Engineer: The site on this transcriptional regulator from an unclassified Oleiphilus combines a largely nonpolar loop at the start of the chain with helices bearing both greasy and charged side chains. How does a nanobody cover the nonpolar surface while accommodating the charges?

The target, possibly one domain of the protein, is: MSIEIPVYMMRRPETCRTLGKGRTAFYNDISKGLMTPGVAITSRTVAWPSDEVFAVMKARIAGKSEAELKELVQNLLERRELGEA

The starting nanobody is: QVQLQESGGGLVQPGGSLRLSCAASGSISRYAAMGWYRQAPGKQREPVAISFPNGDTQYAEPVKGRFTISRDNAQNKVYLQMNSLKPEDTAVYYCWLYDYIFETESWGQGTQVTVSS

Analyst: We can take that swap by swap, numbering each chain sequentially rather than by an antibody scheme. Every structure and change in binding here is a computational prediction, not an observation.

Engineer: The first round is F52I/N54H, in CDR2. Binder Phe52 rests against target Pro6 and Tyr8, while binder Asn54 touches Tyr8 and hydrogen-bonds to target Glu14. What happens?

Analyst: The pair is strongly disfavored by the calculation, which finds no reliable placement for the nanobody. Losing a flat ring and an amide together may undo CDR2's fit, but their effects can't be separated.

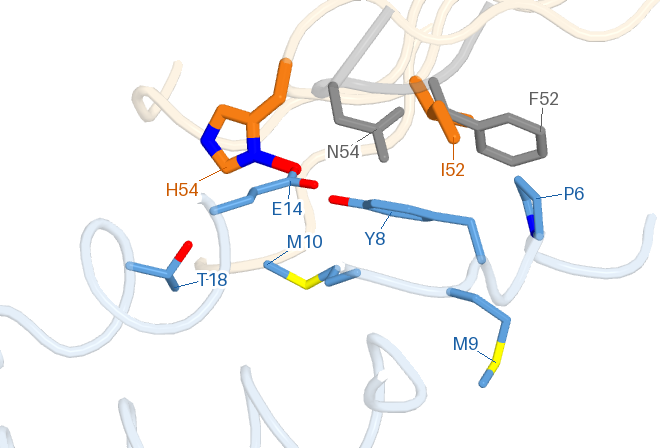
F52I/N54H near target Pro6, Tyr8 and Glu14, with old side chains gray, new ones orange and target residues blue. Here and below, any dashes link polar atoms that lie close in one sampled model; a bond that most other predictions lack is treated as absent in the text.

Engineer: What about F52L/Y100R? Besides Phe52, this replaces CDR3's Tyr100, which contacts target Tyr8 and Phe54, hydrogen-bonds to the target's Pro6 backbone, and bonds through its own backbone to target Lys58.

Analyst: That design is far less likely to bind, by the model, and its position is uncertain. Both swaps remove aromatic rings, and arginine may also bring charge into a poorly hydrated spot.

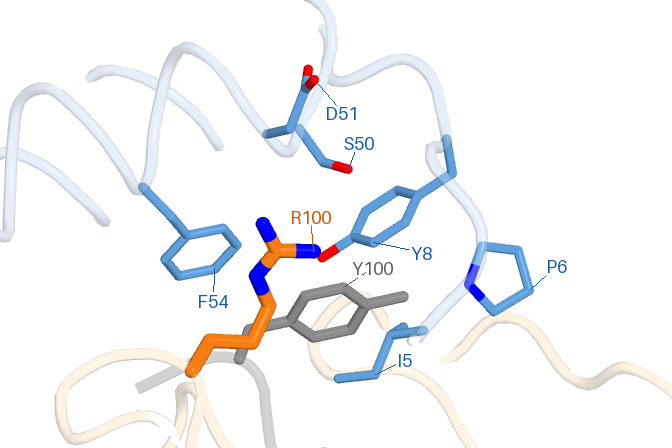
Y100R with target Pro6, Tyr8 and Phe54.

Engineer: And N54G alone, removing the binder amide that meets target Tyr8 and Glu14?

Analyst: It is predicted to bind more weakly. Glycine only grazes Glu14, with the hydrogen bond and Tyr8 contact gone. Those losses probably explain it, though a more flexible loop could contribute.

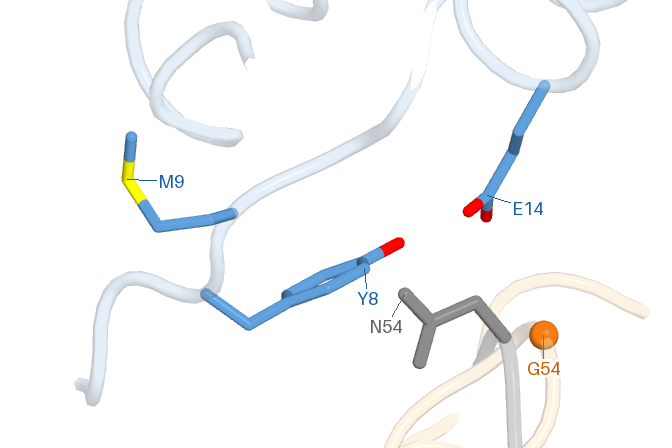
N54G beside target Tyr8 and Glu14.

Engineer: N54K/Y98V changes that asparagine again, along with CDR3's Tyr98, which lies against target Ile5.

Analyst: It comes out far behind in the prediction, without a dependable arrangement of the complex. Lysine could in principle pair with target Glu14, but it is much longer than asparagine, and valine may be too short to cover Ile5. Either could be responsible.

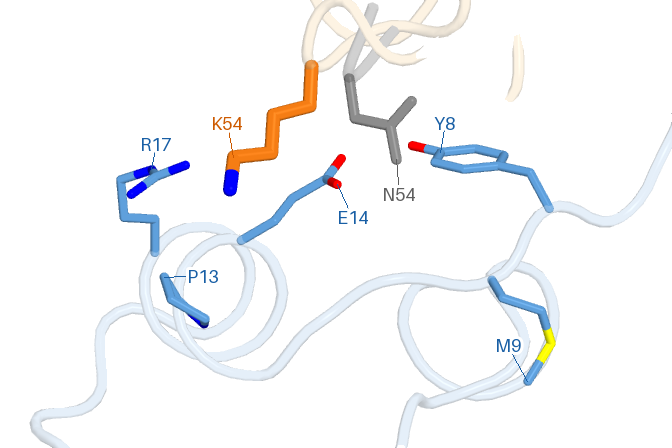
N54K near target Tyr8, Glu14 and Arg17.

Engineer: How does F102L/E105Q fare, in CDR3? Binder Phe102 has no lasting target contact, and Glu105 just brushes target Met1, Ser2, Ile3 and Ile5.

Analyst: It is favored by the calculation and becomes the running best. Gln105 settles against target Ile5, Leu102 stays off the target, and binder Arg45 loses its contact with target Met1. A neutral amide may be easier than a carboxylate to place beside nonpolar residues, although Leu102 could also matter through loop shape.

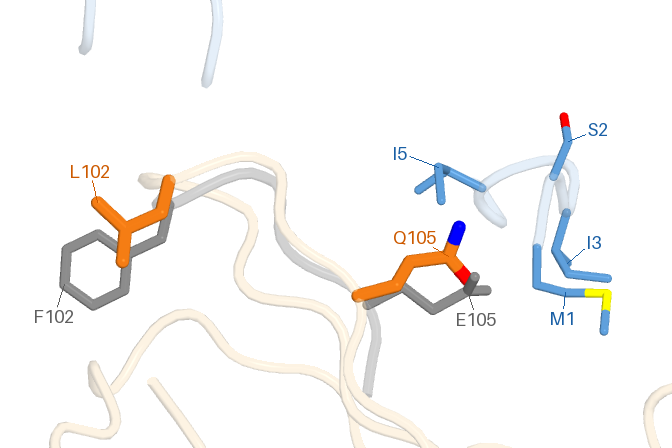
F102L/E105Q by target Met1, Ser2, Ile3 and Ile5.

Engineer: On that design, take A33S/E103D. Ala33 in CDR1 makes no consistent target contact, while CDR3's Glu103 forms a salt bridge with target Lys58.

Analyst: The pair is predicted to be harmless, with no real gain, so the running best stands. Ser33 remains out of contact and Asp103 keeps the bridge. The flexible lysine can presumably reach either acid.

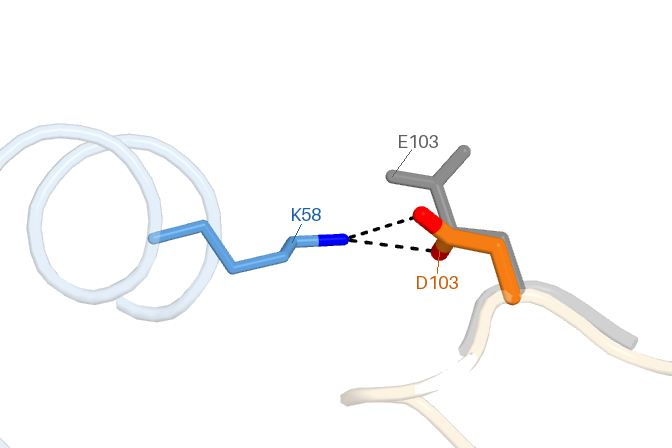
E103D opposite target Lys58.

Engineer: Then I101E/E103D? It shortens the same Lys58 partner and replaces binder Ile101, which touches target Phe54 and Met57.

Analyst: This is predicted to bind more tightly, and both swaps carry forward. Asp103 holds the bridge, while Glu101 touches Met57 but not Phe54. The previous round hints that position 101 matters more, without isolating it. The contacts don't explain the gain.

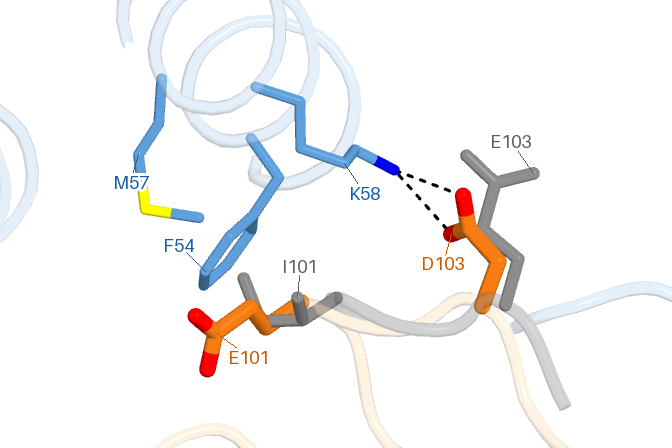
I101E/E103D with target Phe54, Met57 and Lys58.

Engineer: Next is Q58E/D103T. The binder's Gln58, in CDR2, skims target Val7, and Asp103 is paired with the target's Lys58.

Analyst: The calculation disfavors it heavily. Binder Glu58 finds no stable partner, and Thr103 offers the lysine a hydrogen bond in place of the salt bridge. Losing the charge pair is a plausible cause, but the new acid in CDR2 may cost something too.

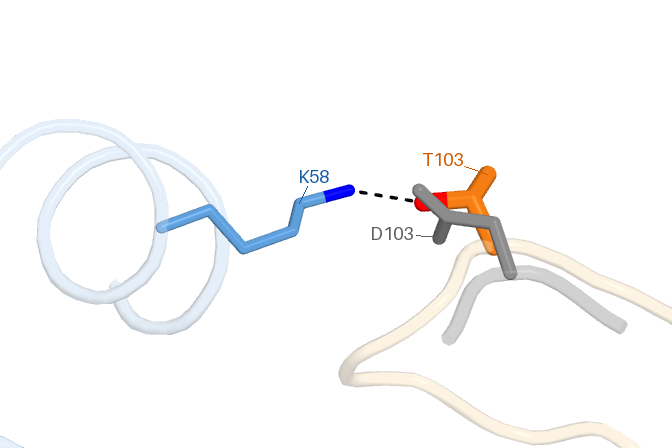
D103T next to target Lys58.

Engineer: What of F52W/E101D? Binder Phe52 sits on target Pro6 and Tyr8, and binder Glu101 on target Met57.

Analyst: By the model, binding becomes much less likely, and no trustworthy complex emerges. Tryptophan may be too bulky for phenylalanine's place, or aspartate may hold its charge too near the methionine.

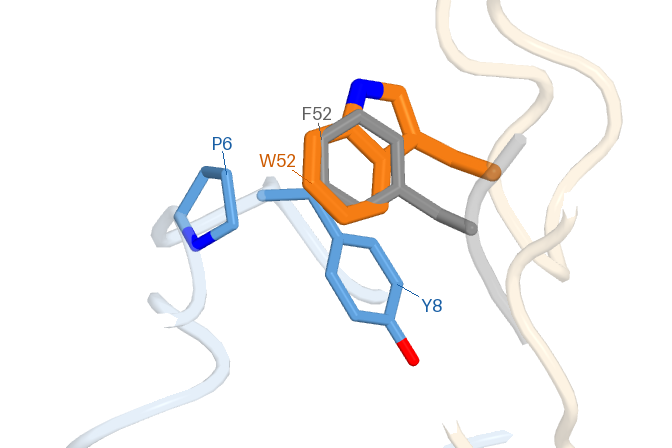
F52W against target Pro6 and Tyr8.

Engineer: Y31W enlarges a ring in CDR1. In the running best, Tyr31 contacts target Phe54.

Analyst: It comes out behind in the prediction. Trp31 keeps Phe54 and also reaches target Thr18, so the contacts don't account for the loss. The larger ring may fit awkwardly, a reminder that touching more surface needn't help.

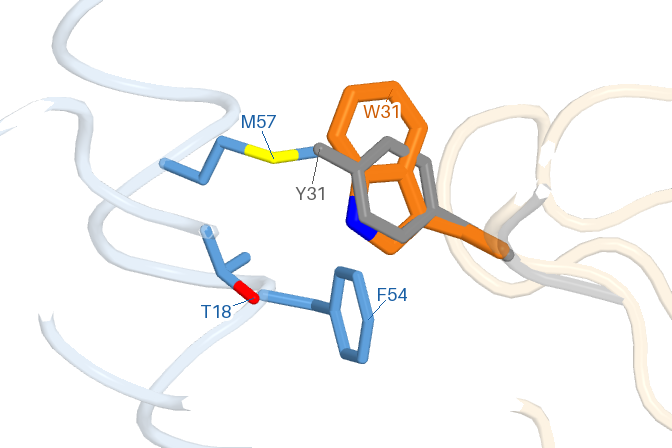
Y31W among target Thr18, Phe54 and Met57.

Engineer: And its neighbor, R30I? Binder Arg30 has no persistent contact with the target.

Analyst: The prediction is essentially unchanged, and the swap isn't kept. Ile30 makes no lasting contact either, which probably explains why such different side chains fare alike.

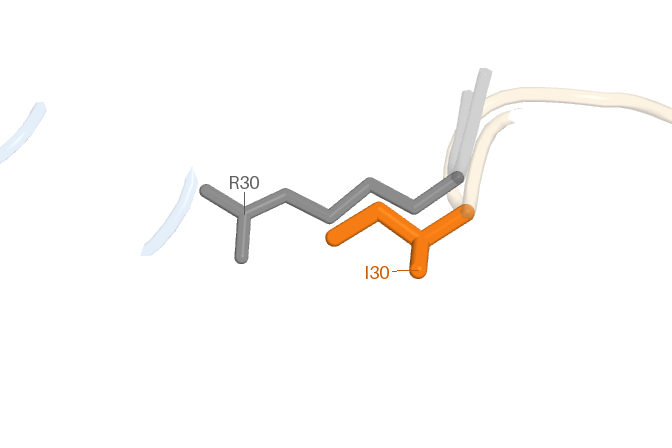
R30I, with no target residue close enough to be drawn.

Engineer: E101L replaces the binder glutamate lying against target Met57. What does that do?

Analyst: It is predicted to be helpful, giving a new running best. Leu101 still touches Met57, and the gain comes despite binder Arg30 now lying near the like charge of target Arg17. Leucine plausibly suits methionine better than an acid does. Greasiness can't be the whole story, since the isoleucine design trailed the glutamate one. Isoleucine's branching next to the backbone might suit this loop poorly.

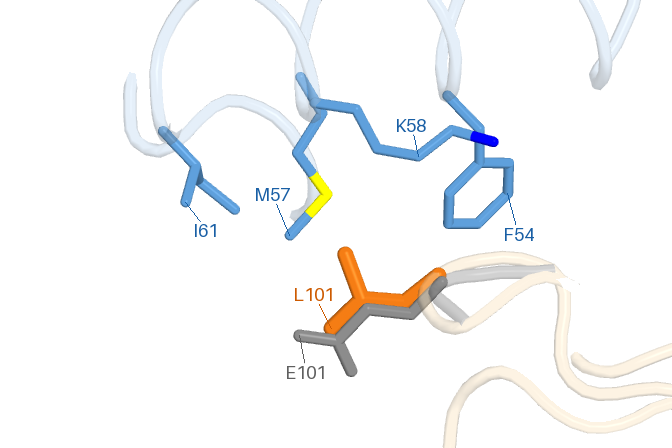
E101L facing target Phe54, Met57, Lys58 and Ile61.

Engineer: Consider Y31H/Y100R. Binder Tyr31 now touches target Phe54 and Met57. Binder Tyr100 lies among target Ile5, Tyr8 and Phe54, hydrogen-bonded to the Pro6 backbone.

Analyst: Predicted binding is far weaker, and the model can't settle on a placement. Both swaps put more polar groups beside target Phe54, which may leave that patch poorly covered.

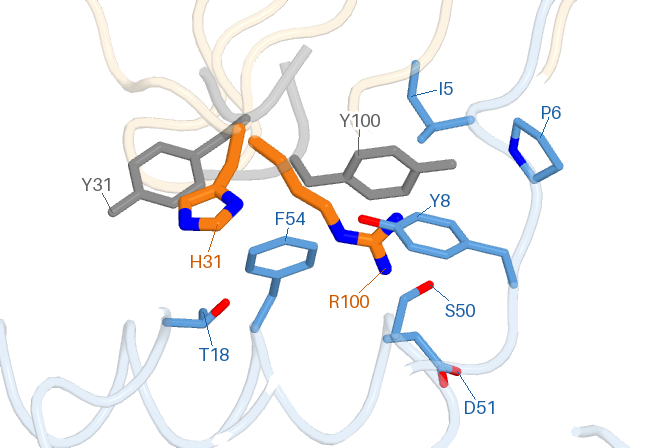
Y31H/Y100R around target Pro6, Tyr8, Thr18 and Phe54.

Engineer: Y100F removes only the hydroxyl, from the binder residue that bonds to the target's Pro6 backbone.

Analyst: That is predicted to be harmful. Phe100 retains target Tyr8 and Phe54 but loses the hydrogen bond and the Ile5 contact. Binder Gln58 gains a bond to the target's Val7 backbone, which doesn't make up for it. The hydroxyl likely satisfies a backbone group while holding the ring in place.

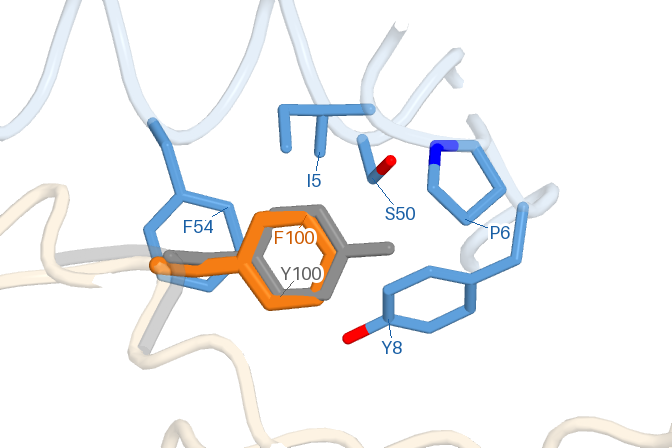
Y100F with target Ile5, Pro6, Tyr8 and Phe54.

Engineer: How about N54F/Y100R? It replaces the binder's hydrogen-bond partners for target Glu14 and the Pro6 backbone, both of which also touch target Tyr8.

Analyst: It falls far behind in the prediction, with no credible docked position. Phenylalanine can't hydrogen-bond to Glu14, and arginine probably can't fill tyrosine's place. Every design with Arg100 so far fares very poorly in the model, though always with a second swap.

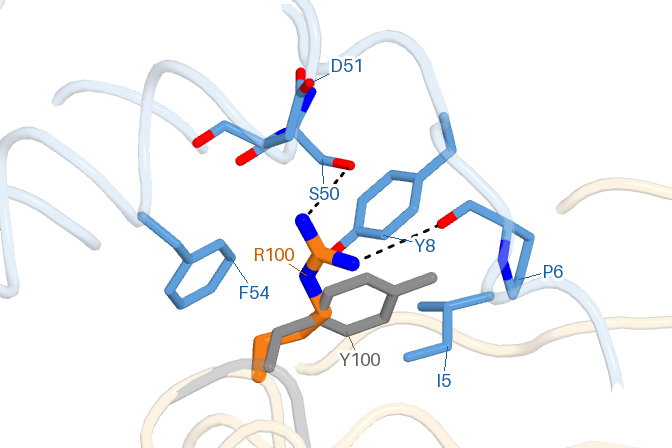
Y100R amid target Ile5, Pro6, Tyr8 and Phe54.

Engineer: N54W/Y100E changes those same two binder residues, to a larger ring and an acid.

Analyst: This too is sharply disfavored by the calculation, and the binding geometry is unresolved. Tryptophan may crowd the space by target Glu14, while glutamate would bring charge among nonpolar groups. Reversing the charge at 100 brings no rescue in this pairing.

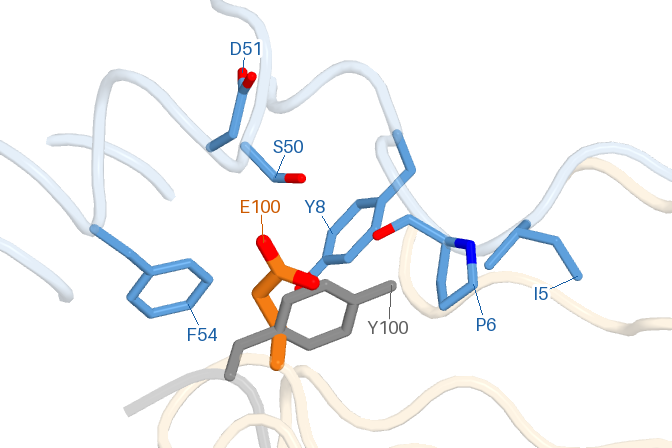
Y100E near target Ile5, Pro6, Tyr8 and Phe54.

Engineer: What happens with D103Y, at the binder's salt bridge to target Lys58?

Analyst: The model predicts weaker binding. Tyr103 leans against the lysine, and the backbone of binder Leu101 gains a hydrogen bond to it, but the salt bridge is gone. Together with the threonine design, this single swap suggests that Lys58 is best met by a negative charge.

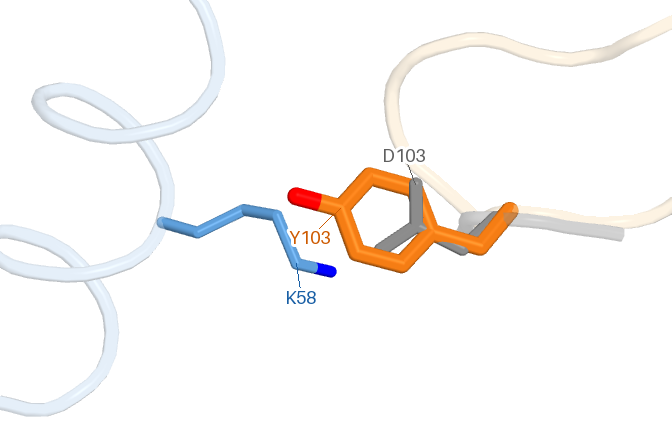
D103Y alongside target Lys58.

Engineer: And F52I/Q58L? Binder Phe52 covers target Pro6 and Tyr8, while binder Gln58 makes glancing contact with target Val7.

Analyst: It is predicted to bind much more weakly. Ile52 keeps Tyr8 but loses Pro6, which Leu58 only brushes. Binder Asn54 also loses Tyr8, although binder Tyr100 gains a backbone bond to target Lys58. Phenylalanine's flat face may be what spans the proline and tyrosine, but neither swap is isolated.

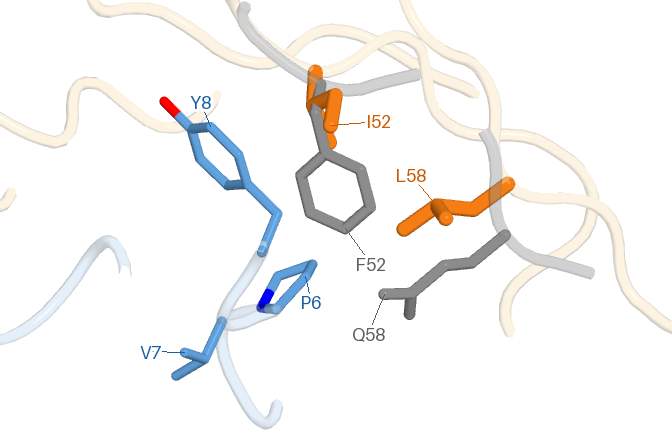
F52I/Q58L by target Pro6, Val7 and Tyr8.

Engineer: Which design is best overall?

Analyst: The one from the E101L round, which carries I101L/F102L/E103D/E105Q relative to the start. It comes out far ahead of the starting nanobody in the prediction, with a confidently modelled interface.

Its sequence is: QVQLQESGGGLVQPGGSLRLSCAASGSISRYAAMGWYRQAPGKQREPVAISFPNGDTQYAEPVKGRFTISRDNAQNKVYLQMNSLKPEDTAVYYCWLYDYLLDTQSWGQGTQVTVSS

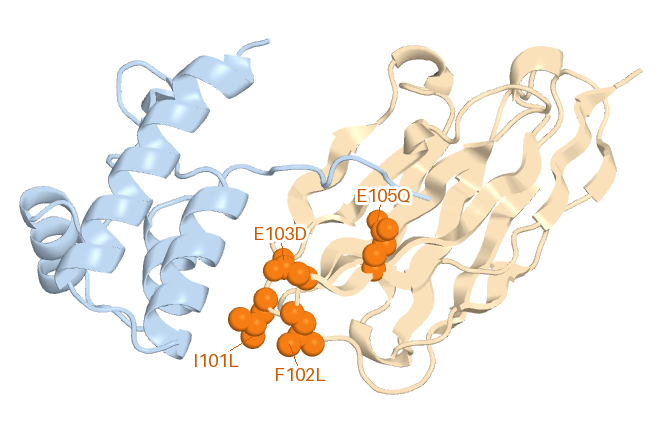
The whole final complex, with the target pale blue, the binder pale orange and side chains that differ from the start as orange spheres.

Engineer: So what does this target want from a binder?

Analyst: The predictions favor broad, largely aromatic cover for the target's opening loop. In the final model, binder Tyr37, Trp96, Gln105 and Trp107 surround target Ile3, and binder Arg45 meets target Met1. Binder Tyr98 covers target Ile5, while Ile50, Phe52, Pro53 and Trp96 share target Pro6 and Tyr8. Most of these are never varied alone, so their importance is inferred from contacts.

Single swaps give firmer guidance. The calculation prefers tyrosine at binder 100, with a ring for target Tyr8 and Phe54 and a hydroxyl for the Pro6 backbone. It prefers asparagine at 54 for target Glu14, and an acid at 103 for target Lys58. Beside target Met57, it favors leucine at 101 and tyrosine over tryptophan at 31. Neutral Gln105 with Leu102 is favored as a pair, and position 30 appears tolerant.

The predictions argue against giving up those hydrogen bonds or the salt bridge, and against assuming a bigger ring fits better. On the evidence of paired swaps, they also discourage replacing binder Phe52 or putting a charge at 100.